Researcher: The target is sulfurtransferase complex subunit TusB from Acinetobacter qingfengensis: MQNFDQLFILQCNYHRITKMLDELTAIAEHTAQIVLIEDAVFALNHPKIAAFKNIAILSSDAHLLSTPIESTVRYIDYDELADFIAHAKKVITWK

The starting minibinder is: SMRVVEIPSINRPLAELAIRGFFRNRPTEPLEIIVRGFSMVVRPSDSADEARARLARLLERAR

Structure prediction before any mutation:
Amino acid sequence: MQNFDQLFILQCNYHRITKMLDELTAIAEHTAQIVLIEDAVFALNHPKIAAFKNIAILSSDAHLLSTPIESTVRYIDYDELADFIAHAKKVITWK
Amino acid sequence: SMRVVEIPSINRPLAELAIRGFFRNRPTEPLEIIVRGFSMVVRPSDSADEARARLARLLERAR
């Protein structure tokens, strides 16, 4: 399991996604690990997500997306998310 | 050497995942969980049930 300097967990309502991404891009390094859960998975459709190299989505929320997900996006389950948290130096969350 | 998880809002499911991840990964050092400025420490010698009970009390204080 790799260690993360920054782990950002995004779980906002659909209508807040743009504001959340504005806030994220202001503070997060491009190498930060981003995890999208719940409605925040729709951030994959927003152009600002392209700034980040390391994007994971919770596999149980992948069904919300109607378009194919790029192969560079990692699918994780709840156990893997727990492990991400355990290996992060800093965890920051949006809800 | 203590790891810190900071949660700016009341988010019990996420804080419980932090506890779950801690015990899944053979911890040797404590974990600090901070919710809206309120803090608790989880130690390797704690049980998951003790940590979750302490979390519940922390979340009531953070409300």
């Amino acid at each position: 399991m790799q260690n993360f300097d920054q782990l950002f967990i995004l779980q906002c309502n659909y209508h807040r996604i743009t504001k959340m991404l504005d806030e994220l891009t202001a503070i997060a390094e491009h190498t930060a690990q981003i995890v999208l859960i719940e409605d925040a998975v729709f951030a994959l459709n927003h152009p600002k997500i392209a700034a980040f190299k390391n994007i994971a989505i919770l596999s149980s929320d992948a069904h919300l997306l109607s378009t194919p997900i790029e192969s560079t996006v990692r699918y994780i389950d709840y156990d893997e998310l727990a492990d991400f948290i355990a290996h992060a130096k800093k965890v920051i969350t949006w809800k | 050497s203590m790891r810190v998880v900071e949660i700016p809002s009341i988010n019990r499911p996420l804080a419980e995942l932090a506890i779950r991840g801690f015990f899944r990964n053979r911890p040797t050092e404590p974990l600090e969980i901070i919710v809206r400025g309120f803090s608790m420490v989880v130690r390797p010698s704690d049980s998951a049930d003790e940590a979750r009970a302490r979390l519940a009390r922390l979340l009531e204080r953070a409300r």

Where does it sit?

Modeller: Against the target's helix from Y78 to H87, its strand from K90 to T93, and nearby I9 and Q11. The binder presents its first strand, first helix and adjoining loops. All structures and binding effects here are computed, not measured.

Researcher: In the binder, are P to L at position 8, L to Y at 14 and F to I at 22 likely to strengthen binding?

Modeller: No, they probably weaken it. Binder L8 moves from target T93 to I92. The larger Y14 hydrogen-bonds to target Q11 while binder N11 loses that bond, so it may merely displace an existing partner.

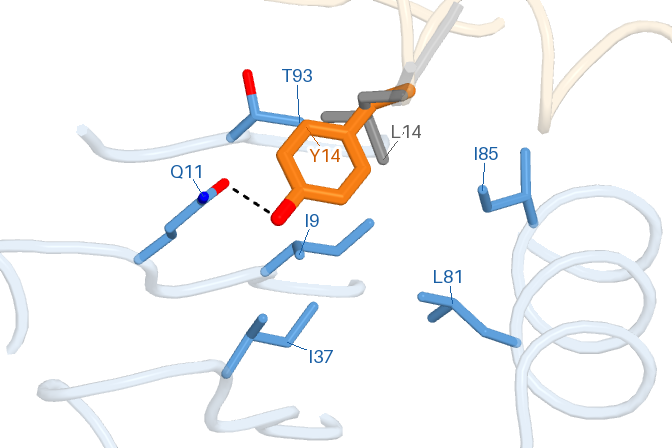
L to Y at 14 near target I9, Q11, I37 and T93, with the old side chain gray, the new orange and target residues blue. Throughout, dashed lines are the polar contacts of just the one model drawn; some don't hold up in repeat predictions, and the text doesn't count them.

Researcher: Should I expect L to M at 14, L to S at 17 and A to H at 18 to boost binding?

Modeller: No, expect a steep decline. Binder H18 reaches target I85, but the two leucines' contacts with target I9, T93, Y78 and L81 largely vanish and the binder shifts. Serine is probably too small and polar for that hydrophobic patch.

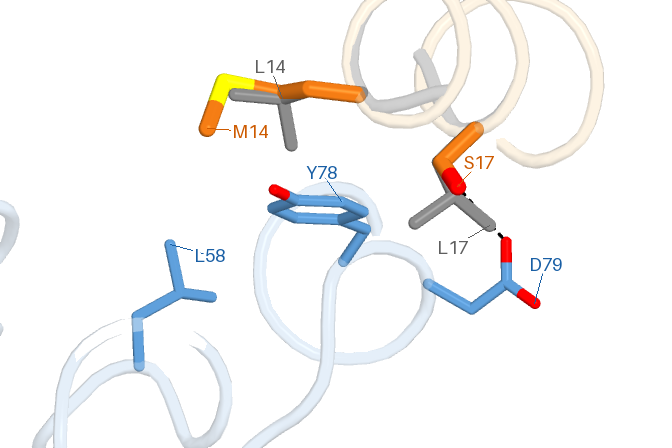
L to S at 17 and L to M at 14 near target L58, Y78 and D79, with the old binder overlaid on the new pose.

Researcher: Would E to Y at 6, L to K at 17 and R to K at 20 be worth keeping?

Modeller: No, predicted binding falls sharply, and the binder cannot be placed reliably. Lysine at 17 would bring charge to target Y78 and L81, one possible cause.

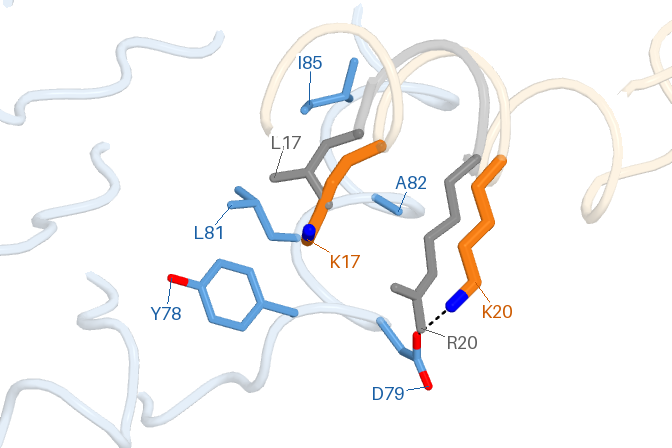
L to K at 17 and R to K at 20 near target Y78, D79, L81 and A82.

Researcher: How do E to D at 6, I to F at 7 and S to D at 9 alter recognition?

Modeller: Predicted recognition improves, making this the running best. Binder F7 rests on target T93, which isoleucine only grazed, and binder L17 adds target A82. The aspartates make little contact, so the broad ring may help, though its effect isn't isolated.

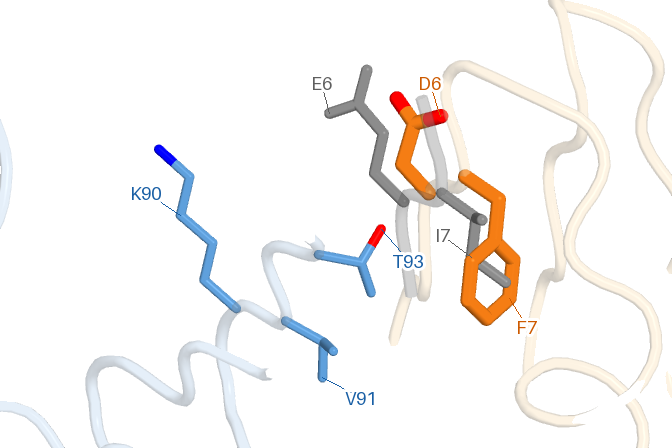
E to D at 6 and I to F at 7 near target K90, V91 and T93.

Researcher: Are R to E at 3 and R to M at 20 likely to strengthen binding?

Modeller: No, they probably weaken it greatly, and the placement becomes uncertain. Binder R3 donated hydrogen bonds to the backbone at the target helix's end, and R20 paired with target D79. Neither replacement can do those jobs.

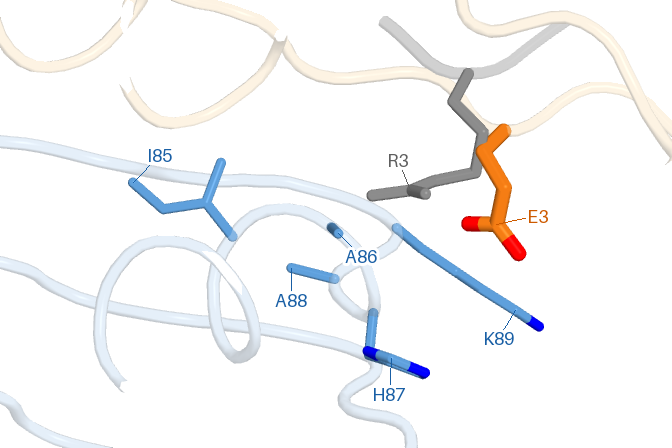
R to E at 3 near target I85 through K89.

Researcher: Should I expect a boost from F to I at 7 with A to K at 18?

Modeller: No, expect a large decline. Binder position 7 loses target T93. Binder K18, L14 and L17 gather on target I85, while contacts with target I9, Q11 and Y78 disappear, seemingly a poor exchange.

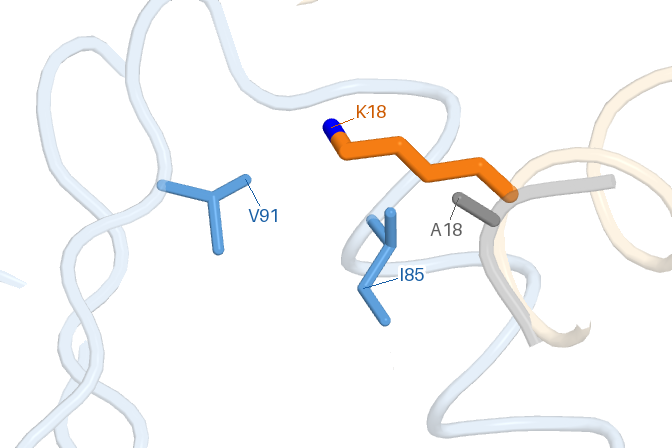
A to K at 18 near target I85 and V91.

Researcher: Would R to K at 3, I to V at 10 and N to L at 25 be worth adopting?

Modeller: No, modelled binding declines sharply. Binder K3 keeps the hydrogen bonds but loses arginine's packing, and V10 bonds through its backbone to target K95. Binder L25 still touches target A86 and H87 but cannot hydrogen-bond to D83, which may matter.

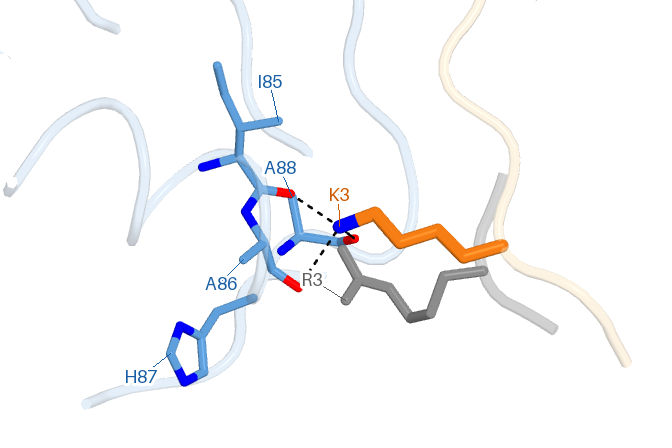
R to K at 3 near target I85 through A88.

Researcher: How do N to R at 11, R to A at 20 and R to Y at 24 change recognition?

Modeller: It is predicted to worsen greatly, with no dependable binding arrangement. The original side chains supplied a hydrogen bond to target Q11 and the salt bridges to target D79 and D83, so several polar anchors change at once.

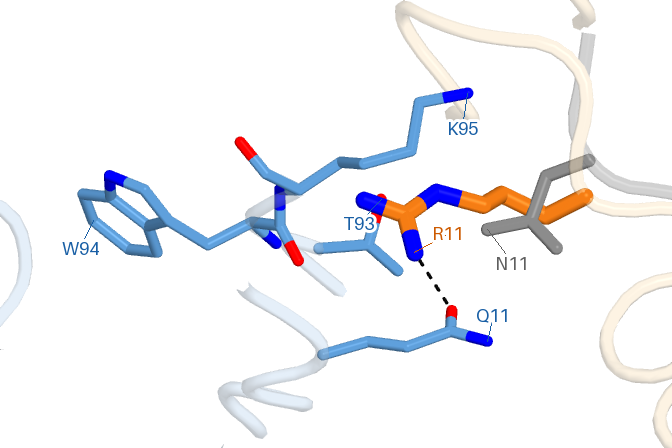
N to R at 11 near target Q11, T93, W94 and K95.

Researcher: Are V to A at 5 and R to E at 20 likely to strengthen binding?

Modeller: No, they probably weaken it. Binder A5 still meets target V91, and the strands gain backbone hydrogen bonds. But binder E20 puts negative charge beside target D79, presumably turning attraction into repulsion.

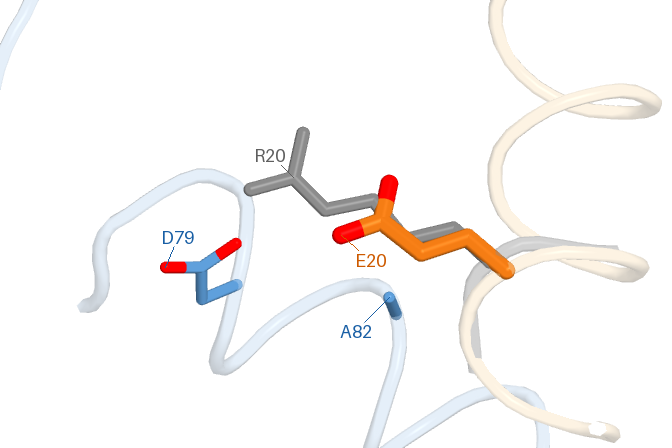
R to E at 20 near target D79 and A82.

Researcher: Should I expect P to M at 27 and S to P at 39 to boost binding?

Modeller: Yes, a boost is likely, and this becomes the running best. Binder M27 reaches target A86 from a loop position that had no stable contact, plausibly covering its methyl group. Binder R24 also settles against target D83. Position 39 makes no lasting contact either way.

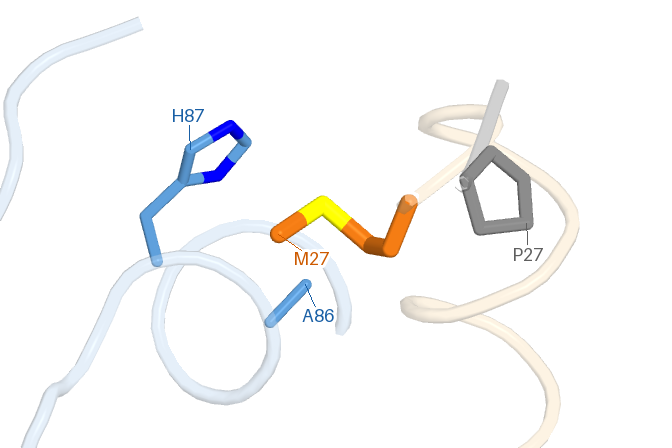
P to M at 27 near target A86 and H87.

Researcher: Would L to M at 17, R to K at 24 and N to D at 25 be worth keeping?

Modeller: No, predicted binding drops steeply. Binder M17 adds target I85, but K24 bridges only to target D83, where arginine also held D79. Binder D25 bonds to target H87 yet sits close to D83, probably an unfavorable pairing of charges.

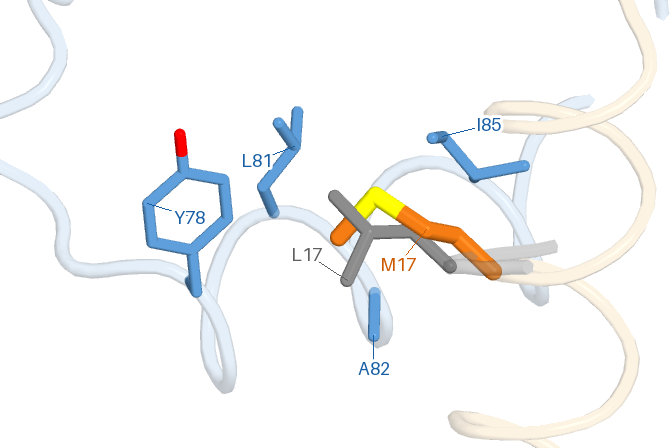
L to M at 17 near target Y78, L81, A82 and I85.

Researcher: How does recognition respond to V to A at 5 with N to A at 11?

Modeller: It worsens greatly in the prediction. The binder loses its hydrophobic contact with target V91 and its hydrogen bonds to target Q11 and K95. Alanine seems too short to hold these contacts dependably.

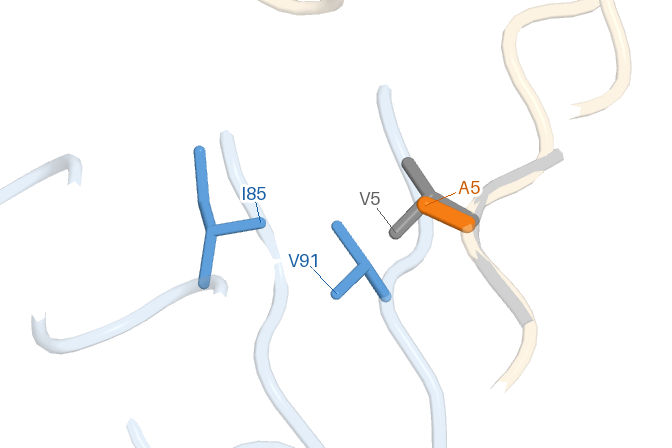
V to A at 5 near target I85 and V91.

Researcher: Are L to I at 17 and R to L at 24 likely to strengthen binding?

Modeller: No, they probably weaken it. Binder I17, branching nearer the backbone, misses target L81, and uncharged L24 gives up both salt bridges. New hydrogen bonds between the strands apparently don't compensate.

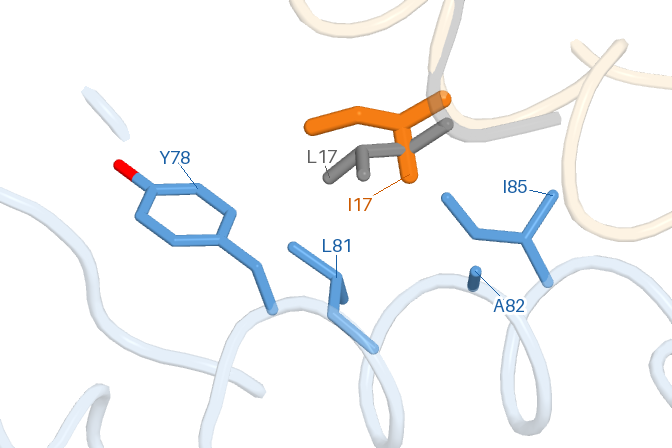
L to I at 17 near target Y78, L81, A82 and I85.

Researcher: Should I expect a boost from V to P at 5 and R to Y at 24?

Modeller: No, expect a severe decline, with the binder's position unresolved. Proline may distort the strand beside target V91, and tyrosine lacks the charge to pair with target D79 and D83.

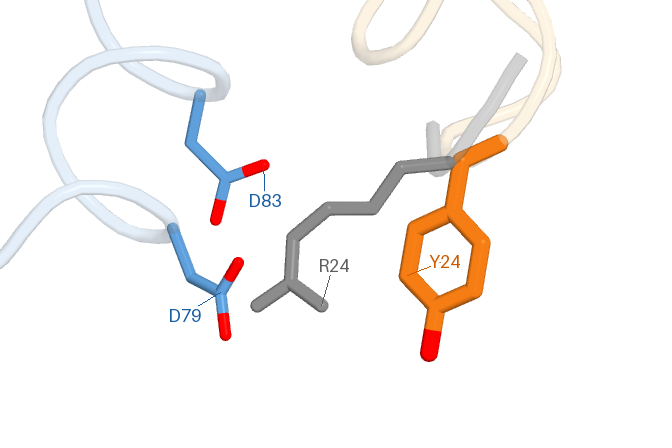
R to Y at 24 near target D79 and D83.

Researcher: Would R to P at 3 and A to R at 48 be worth adopting?

Modeller: Yes, predicted binding improves, so this becomes the running best. Binder P3 trades arginine's hydrogen bonds for contact with target K89. Binder V4 meets target K90, and D6 bonds through its backbone to target V91 and T93. Proline just ahead of the strand may steady that pairing. Position 48 has no persistent target contact before or after.

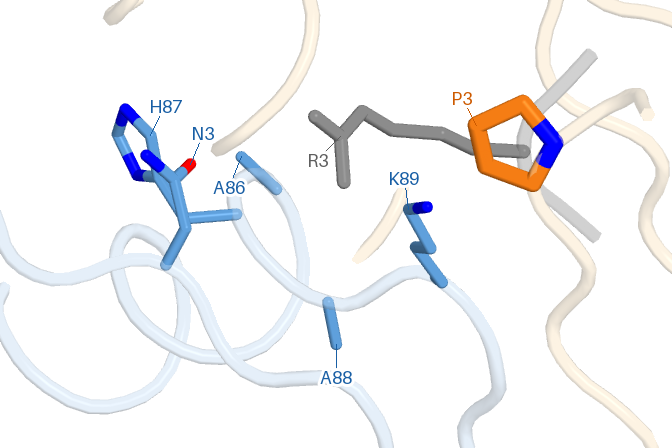
R to P at 3 near target A86 through K89.

Researcher: How do P to D at 8 and R to L at 24 alter recognition?

Modeller: Predicted recognition worsens greatly. Binder D8 gains hydrogen bonds to target V91 and T93, but binder D6 loses its bond to T93, suggesting the strand slips. Binder L24 also forfeits the salt bridge to target D83.

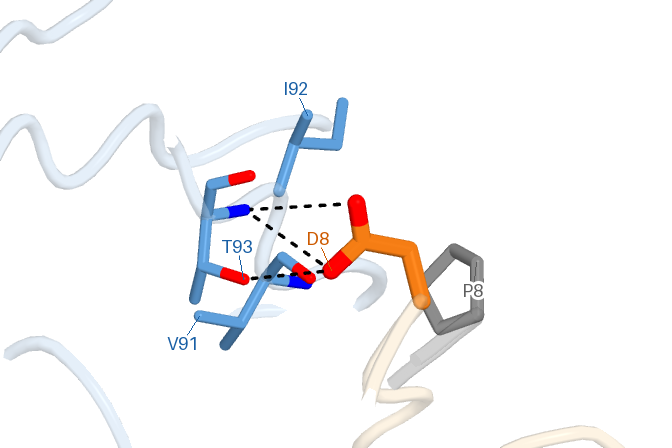
P to D at 8 near target V91, I92 and T93, with the old binder overlaid on the new pose.

Researcher: Which design is best overall?

Modeller: The one carrying P3, D6, F7, D9, M27, P39 and R48, predicted to bind far better than the start: SMPVVDFPDINRPLAELAIRGFFRNRMTEPLEIIVRGFPMVVRPSDSRDEARARLARLLERAR

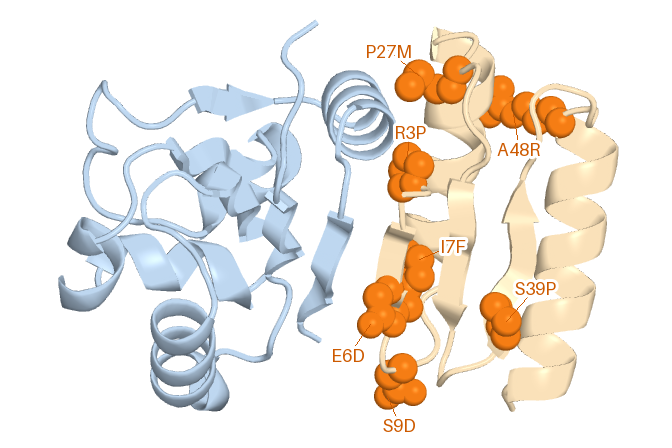
The final complex, with the target pale blue, the binder pale orange and side chains differing from the start as orange spheres.

Researcher: What does this target want from a binder?

Modeller: The predictions favor a strand whose backbone, at binder positions 4 and 6, pairs with target K89 to T93. They favor proline just before it, valine at 5 against target V91 and an aromatic ring at 7 over target T93.

Leucines at binder 14 and 17 suit target I9, I37, Y78 and L81, and methionine at 27 covers target A86. Arginines at binder 20 and 24 match target D79 and D83, while asparagines at 11 and 25 hydrogen-bond to target Q11 and D83.

The predictions argue against acids near those aspartates, losing either arginine, polar residues at 17, and alanine or proline at 5. Since substitutions always come in groups, each single-position preference remains an inference.